# Comparing minibinder variants against a DUF4241 protein

The target was a bacterial DUF4241 domain-containing protein.

Target sequence: MFGDLFGKKNIAGPLAKIDYTQFFTAQQIDGIAVEQLPVGKLHLASGKIVAADPLVYLSVSLPFIKTVKPGDYDVIVSVASTEDMGERYAAVMVKFSDQLPVKWEMALTDENDINDLKHEDDYFGFPVDAGLGCFCDSRAQEAYIQFVREFYASHPQDNIYDDFFDPAFKANAKDPSDPHDIGDWLNFAVPGAENQKHNVVMFHSGFGDGYYPCYWGIDAQGEICSLVVDFMVFGSPPADPIK

Starting binder sequence: MSEFLIGLGFVGSRLTGIRLLFLDEIEDPELRDAVEEVARRAAEELGMEPDELLASIREAPLAVARADDGSIYVFARYLSPDGRDKPLMLRIRL

Computed backbone of the complex, before any changes:
């Protein structure tokens, strides 16, 4: 039978234990000061959203199963002023409406099999190996692939990290004259796709590399009103695993 | 020894020079042959015909990068038998 080929399962992911609304409305969480940082809009040409590490995994990452209406949506970063680790991006939200979520449902891709969640704290997320996350539309993902291919056709000896994205992030830094401020976010308009408005909104992934979940904010009418990535900044302090 | 992972996992090494190349654009024939060989082993674990998996992989660019330990990582999309796109990660050692 062709049921699974023609009718996607609309399986709801597990509910988050955290109310992510507070990340974008509170002045502090667990005694840590929190601020909102607007980083522009995300253009969704198709309404299929990809979350990924833009420098490593974006070209092969799957969109979420659930979709939203195409449009342009505000992207907001929750910035935590940690005592020991400086300013860290705790979460990033795409806001689809002014409705408040009443629950947060884990966002799933076709790679995810909910039966693999054996324990209460199990989750799905996207891998980060370059210390960055992003949101983009699946059509922006296609345009991004073409941009990277064209970059290397013109610059076969370059490294796109060092020779393109590092300067682009630096130009977007709070203080570009400070050699230690390398830039923490970039609302990247994909070159060659300006008329389509394709963009990739890129942001630091909290404490860096990891495996990070996304959640749909669901309003009282059962409609998707937001999408958030949790960079796991709050909770027990991380062990010192990097050293 | 070349290996694979169904899905995406952490590499754990610094990756350099990520290129987005169709399989037939890989100029090094040793690398191209290794990619095909590892993909054929992945097809066995997936329960797919090897030629079917390879035909699917050829439809989109691969992400090809070198890690600090000398491994070459290849990330691919393939079309699974249930009609869903899925990622595949190859670790190649030549």

Every structure and binding outcome here was predicted, and none was measured.

## The binder's fourth strand and loops

The first candidate swapped the binder's valine 11 to phenylalanine and arginine 77 to tyrosine, and was predicted to bind far worse than the starting design, which stayed the incumbent. Val11, in a loop, had made a backbone hydrogen bond to target Asp129. Arg77, on the fourth strand, had rested against target Val60 and hydrogen-bonded to the Ser61 backbone. The candidate could not be placed reliably on the target, so its own contacts were unknown.

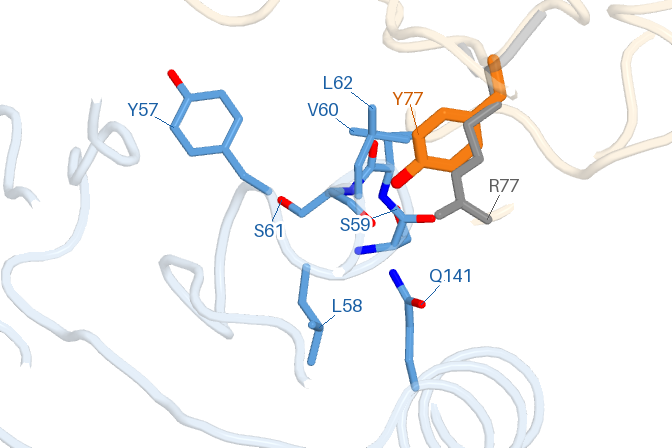
Arginine 77 to tyrosine is overlaid on the earlier pose, with the old side chain gray, the new one orange, and target residues including Val60, Ser61 and Leu62 blue. Only one of the repeated predictions is pictured each time, with dashes for its possible hydrogen bonds; the text counts only contacts that most of the models share.

With leucine 8 to methionine and arginine 77 to tyrosine, modelled binding went sharply down. The binder's loop residue Leu8 had nestled among target Tyr57, Val60 and Pro127, a good setting for a hydrophobic side chain. No trustworthy pose emerged. Tyr77 was common to both failures, which made it a suspect without isolating it.

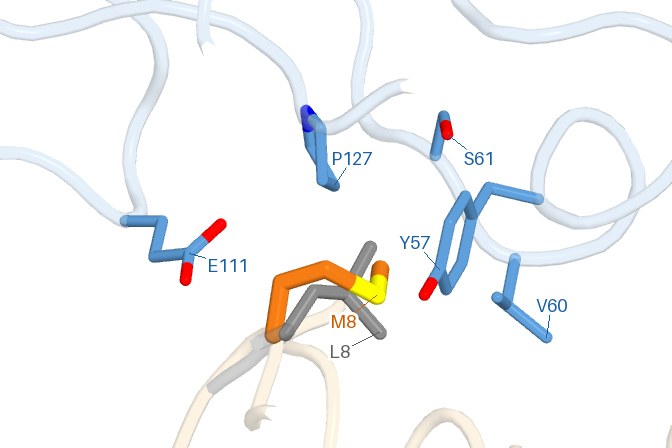
Leucine 8 to methionine is overlaid on the earlier pose beside target Tyr57, Val60 and Pro127.

## Along the binder's second and fourth strands

In the model, leucine 21 to isoleucine with phenylalanine 22 to tyrosine appeared to leave the binder much worse at binding. Leu21, on the second strand, had only grazed target Arg149, while the Phe22 ring had lain against it. Both swaps were chemically modest, and with no dependable pose, the contacts did not explain so large a loss.

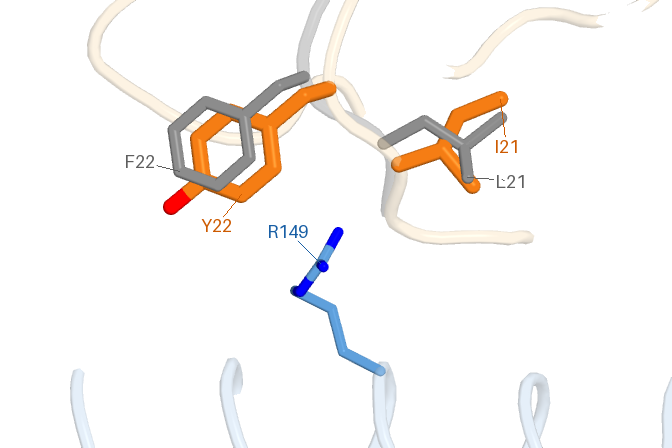
Leucine 21 to isoleucine and phenylalanine 22 to tyrosine are shown with target Arg149.

The candidate carrying alanine 76 to arginine and arginine 77 to proline was dropped, with far weaker predicted binding. Binder Ala76 had just brushed target Val60, and the new arrangement was uncertain. Proline lacks a backbone amide hydrogen and often disrupts strands, though the bulky arginine beside it could also have been responsible.

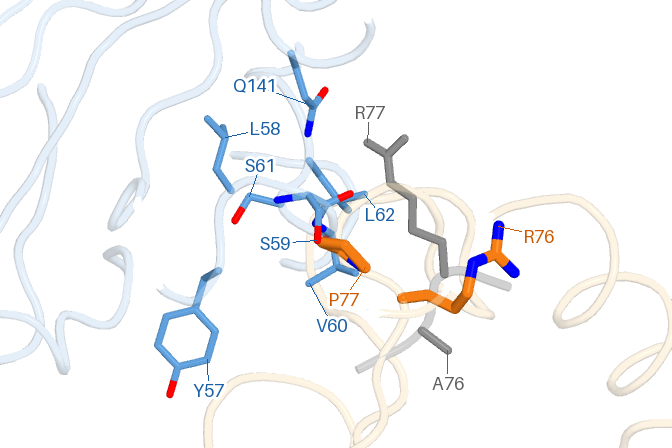
Alanine 76 to arginine and arginine 77 to proline are overlaid on the earlier pose near target Val60 and Ser61.

Set against the incumbent, glycine 7 to lysine with phenylalanine 75 to tyrosine was far inferior in computed binding. Binder Gly7 had skimmed target Glu111, and Phe75 had leaned on target Tyr57 and Val60. No reliable complex was obtained. The loop may have needed glycine's flexibility, or the added hydroxyl may have suited that hydrophobic patch poorly.

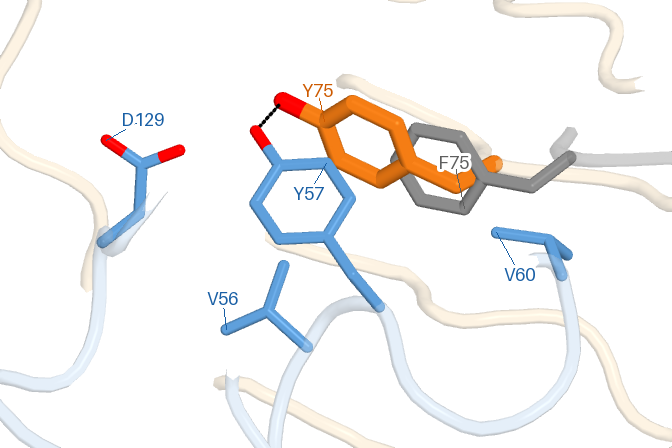
Phenylalanine 75 to tyrosine is shown with target Val56, Tyr57 and Val60.

For isoleucine 18 to valine with arginine 77 to glutamine, predicted affinity decreased greatly. Binder Ile18, just before the second strand, had sat against target Val56 and Tyr161. Valine offered less hydrophobic surface and glutamine removed a positive charge, but without a settled pose neither could be singled out.

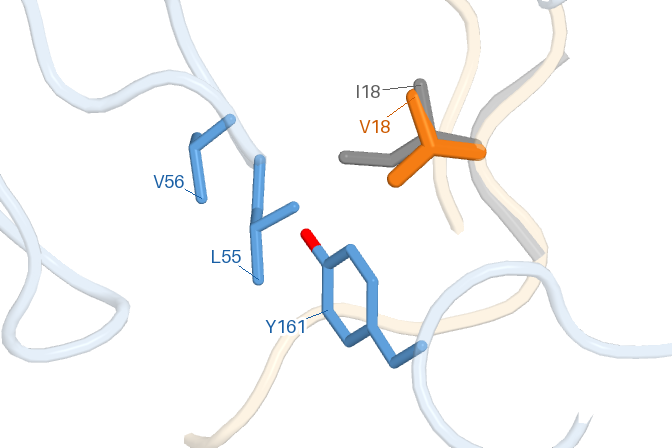
Isoleucine 18 to valine is overlaid on the earlier pose beside target Leu55, Val56 and Tyr161.

Next came arginine 14 to lysine with leucine 20 to phenylalanine, and the prediction was a large reduction in binding. Binder Arg14 had formed a salt bridge from its loop to target Asp162. Leu20 had reached from the second strand to target Ser59 and the helix bearing Ile145, Val148 and Arg149. The candidate's placement was unresolved, leaving a weakened salt bridge and an ill-fitting ring both possible.

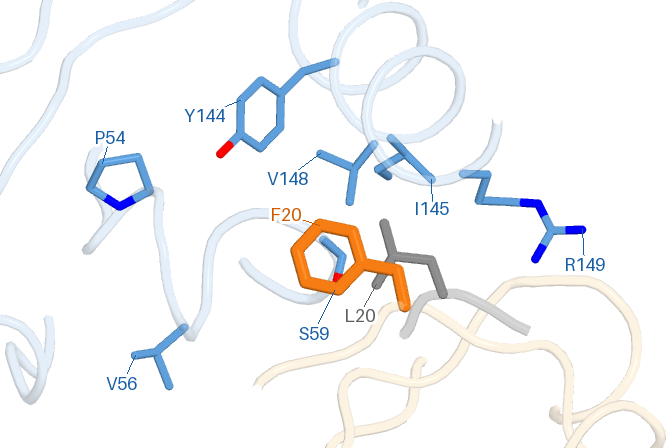
Leucine 20 to phenylalanine is shown among target Ser59, Ile145, Val148 and Arg149.

With glycine 12 to tyrosine and arginine 77 to lysine, computed binding fell steeply. Binder Gly12 had made only glancing contact with target Asp129, and no credible pose showed where a ring would go. Tyrosine may have crowded the loop, or lysine, despite keeping the charge, may have failed to reproduce arginine's hydrogen bonding.

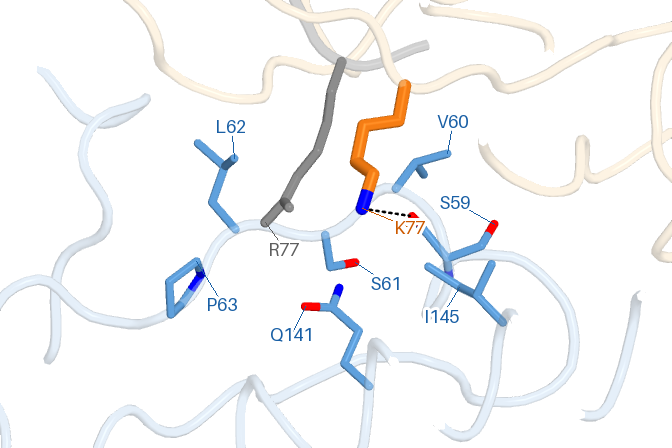
Arginine 77 to lysine is shown near target Val60, Ser61 and Leu62.

## The binder's first loop and fifth strand

Leucine 8 to alanine with leucine 21 to isoleucine appeared to make a much poorer binder in the model. No pose could be trusted, but alanine would plausibly have given up most of Leu8's contact with target Tyr57, Val60 and Pro127. Ile21 had also featured in an earlier loss, so the blame remained open.

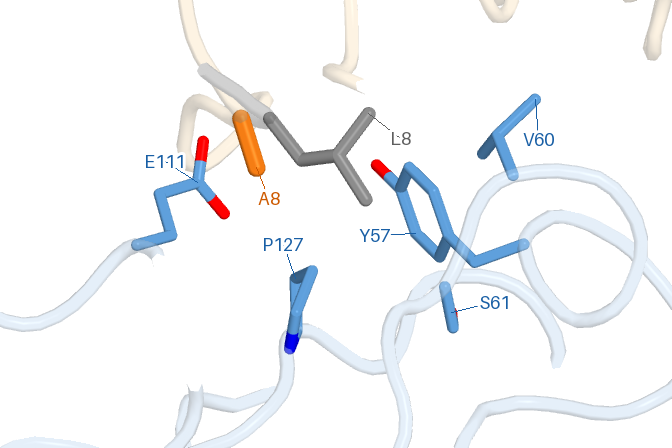
Leucine 8 to alanine is shown with target Tyr57, Val60 and Pro127.

The candidate with aspartate 82 to isoleucine and proline 87 to histidine was set aside, its expected binding far weaker. The binder's loop residue Asp82 had no steady partner, while Pro87, on the fifth strand, had rested on target Leu62 and Glu111. The new contacts could not be established, and the old ones left the cause unclear.

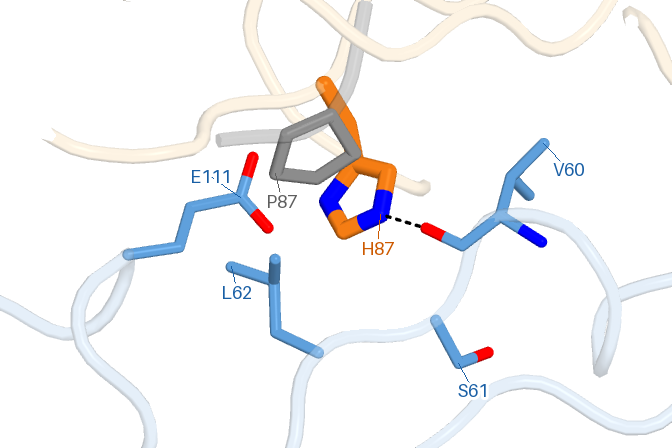
Proline 87 to histidine is shown beside target Leu62 and Glu111.

Compared with the incumbent, leucine 15 to aspartate with glycine 17 to glutamine was far inferior in predicted binding. Both binder loop residues had touched the target only lightly. Now Asp15 lay close to the like charge of target Asp162, and Gln17 grazed target Asp158. The binder shifted, losing the backbone hydrogen bonds from its Gly9 to target Tyr57 and its Val11 to target Asp129. Charge repulsion may have displaced the loop, although losing glycine could have contributed.

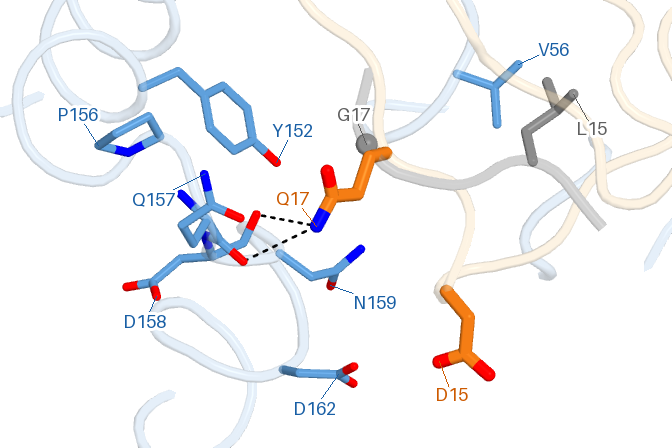
Leucine 15 to aspartate and glycine 17 to glutamine are shown with target Tyr152, Asp158 and Asp162.

## Around the target's Ser59 and C-terminal tail

For leucine 5 to phenylalanine with alanine 60 to histidine, predicted affinity increased, and this candidate became the incumbent. Neither binder position had held a steady contact before. His60 now hydrogen-bonded from its loop to the backbone of target Ser59, which alanine's methyl group could not do. Phe5, on the first strand, brushed target Lys243, and binder Phe10 gained contact with target Val128. The hydrogen bond was a plausible contributor, but the swaps were not tested separately.

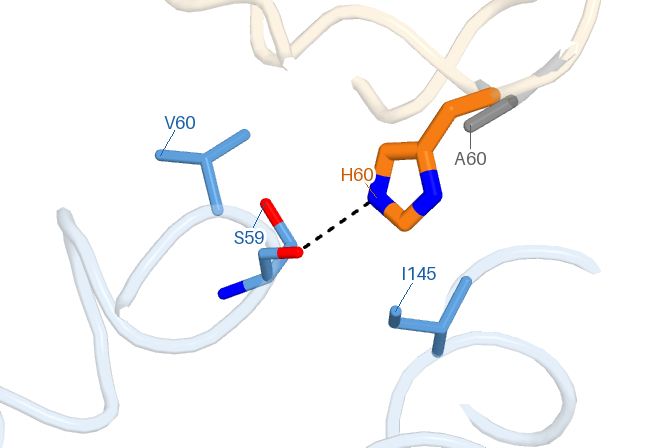
Alanine 60 to histidine is shown with target Ser59, Val60 and Ile145.

Leucine 8 to arginine and phenylalanine 10 to lysine, made on that new incumbent, were predicted to reduce binding severely. Binder Leu8 had lain against target Tyr57 and Val60, and Phe10 against target Val128, Asp129, Asp209 and Asp240. No convincing pose remained. Those aspartates might have seemed inviting for lysine, but the result suggested that this loop depended more on hydrophobic fit than on charge pairing.

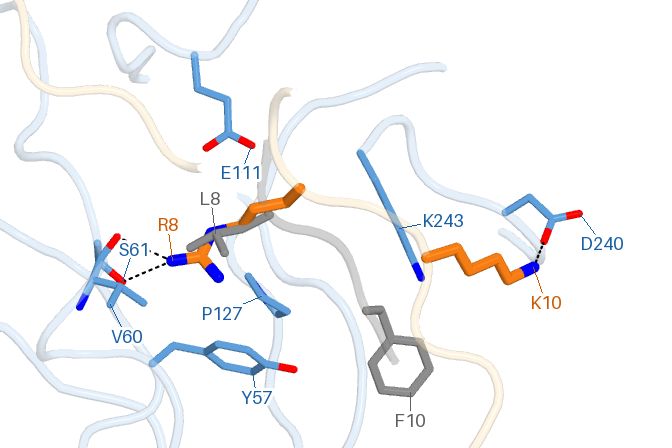
Leucine 8 to arginine and phenylalanine 10 to lysine are shown near target Tyr57, Val60 and Asp240.

With phenylalanine 5 to glutamate and leucine 20 to tryptophan, modelled binding went up, and both swaps were carried forward. Binder Glu5 formed a salt bridge with target Lys243. Trp20 kept leucine's contacts with target Ser59, Ile145 and Val148, extended to Pro54, Val56, Leu58 and Tyr144, and hydrogen-bonded to the Val56 backbone. Its indole ring probably filled the pocket more fully, and offered an NH donor that the phenylalanine tried earlier lacked. Elsewhere, binder Leu15 settled against target Asp129, while binder Arg19 lost its hydrogen bond to target Tyr152 and binder Phe75 drew away from target Val60.

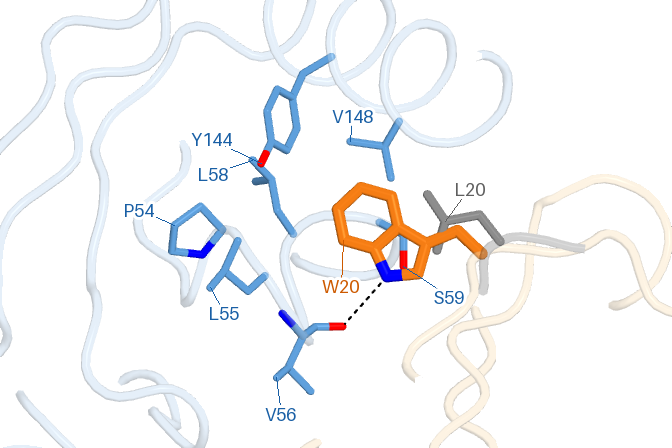
Leucine 20 to tryptophan is shown among target Pro54, Val56, Leu58, Tyr144 and Val148.

In the model, glutamate 5 to phenylalanine with proline 87 to asparagine appeared to improve binding, giving a new incumbent. Binder position 5 traded its salt bridge for hydrophobic contact with target Ile242. Asn87 stayed against target Leu62, hydrogen-bonding through its side-chain amide to the Val60 backbone and through its own backbone to Glu111. Binder Phe10 left target Asp209 and gained Pro127, Tyr211 and Ala239, while binder Leu8 lost its backbone bond to target Glu111. Asparagine's polar contacts may have helped, though neither swap could claim the gain alone.

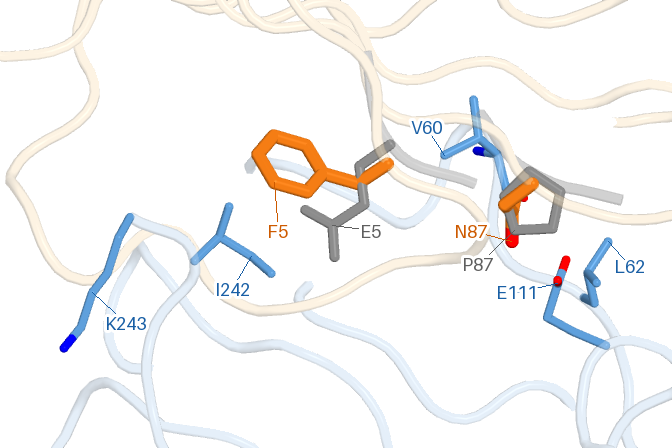
Glutamate 5 to phenylalanine and proline 87 to asparagine are shown with target Val60, Leu62, Glu111 and Ile242.

## The whole interface

That candidate was the best overall, with a confidently modelled interface and far better predicted binding than the start. It carried leucine 5 to phenylalanine, leucine 20 to tryptophan, alanine 60 to histidine and proline 87 to asparagine.

Final binder sequence: MSEFFIGLGFVGSRLTGIRWLFLDEIEDPELRDAVEEVARRAAEELGMEPDELLASIREHPLAVARADDGSIYVFARYLSPDGRDKNLMLRIRL

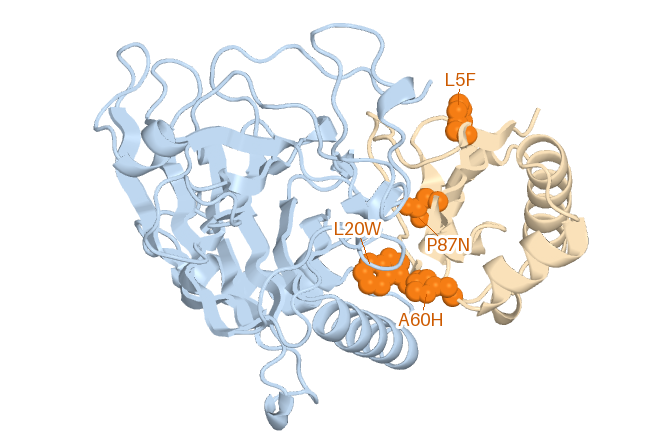
The final complex is shown with the target pale blue, the binder pale orange, and side chains that differ from the start as orange spheres.

Because swaps always came in pairs, preferences at single positions remained inferences. The predictions favored hydrophobic anchors on the binder: tryptophan at 20 between the target helices bearing Val56 and Val148, leucine at 8 and phenylalanine at 75 against target Tyr57, and phenylalanine at 10 near target Pro127 and Tyr211. Around these, they favored polar side chains able to reach the target's backbone, namely histidine at 60 and asparagine at 87. Binder position 5 accepted either phenylalanine or glutamate beside the target's tail.

The predictions also favored keeping binder Arg77 and the backbone hydrogen bonds from the first loop to target Tyr57 and Asp129. They argued against replacing the binder's glycines at 7, 12 and 17, putting positive charges at 8 and 10, or bringing an acidic side chain close to target Asp162.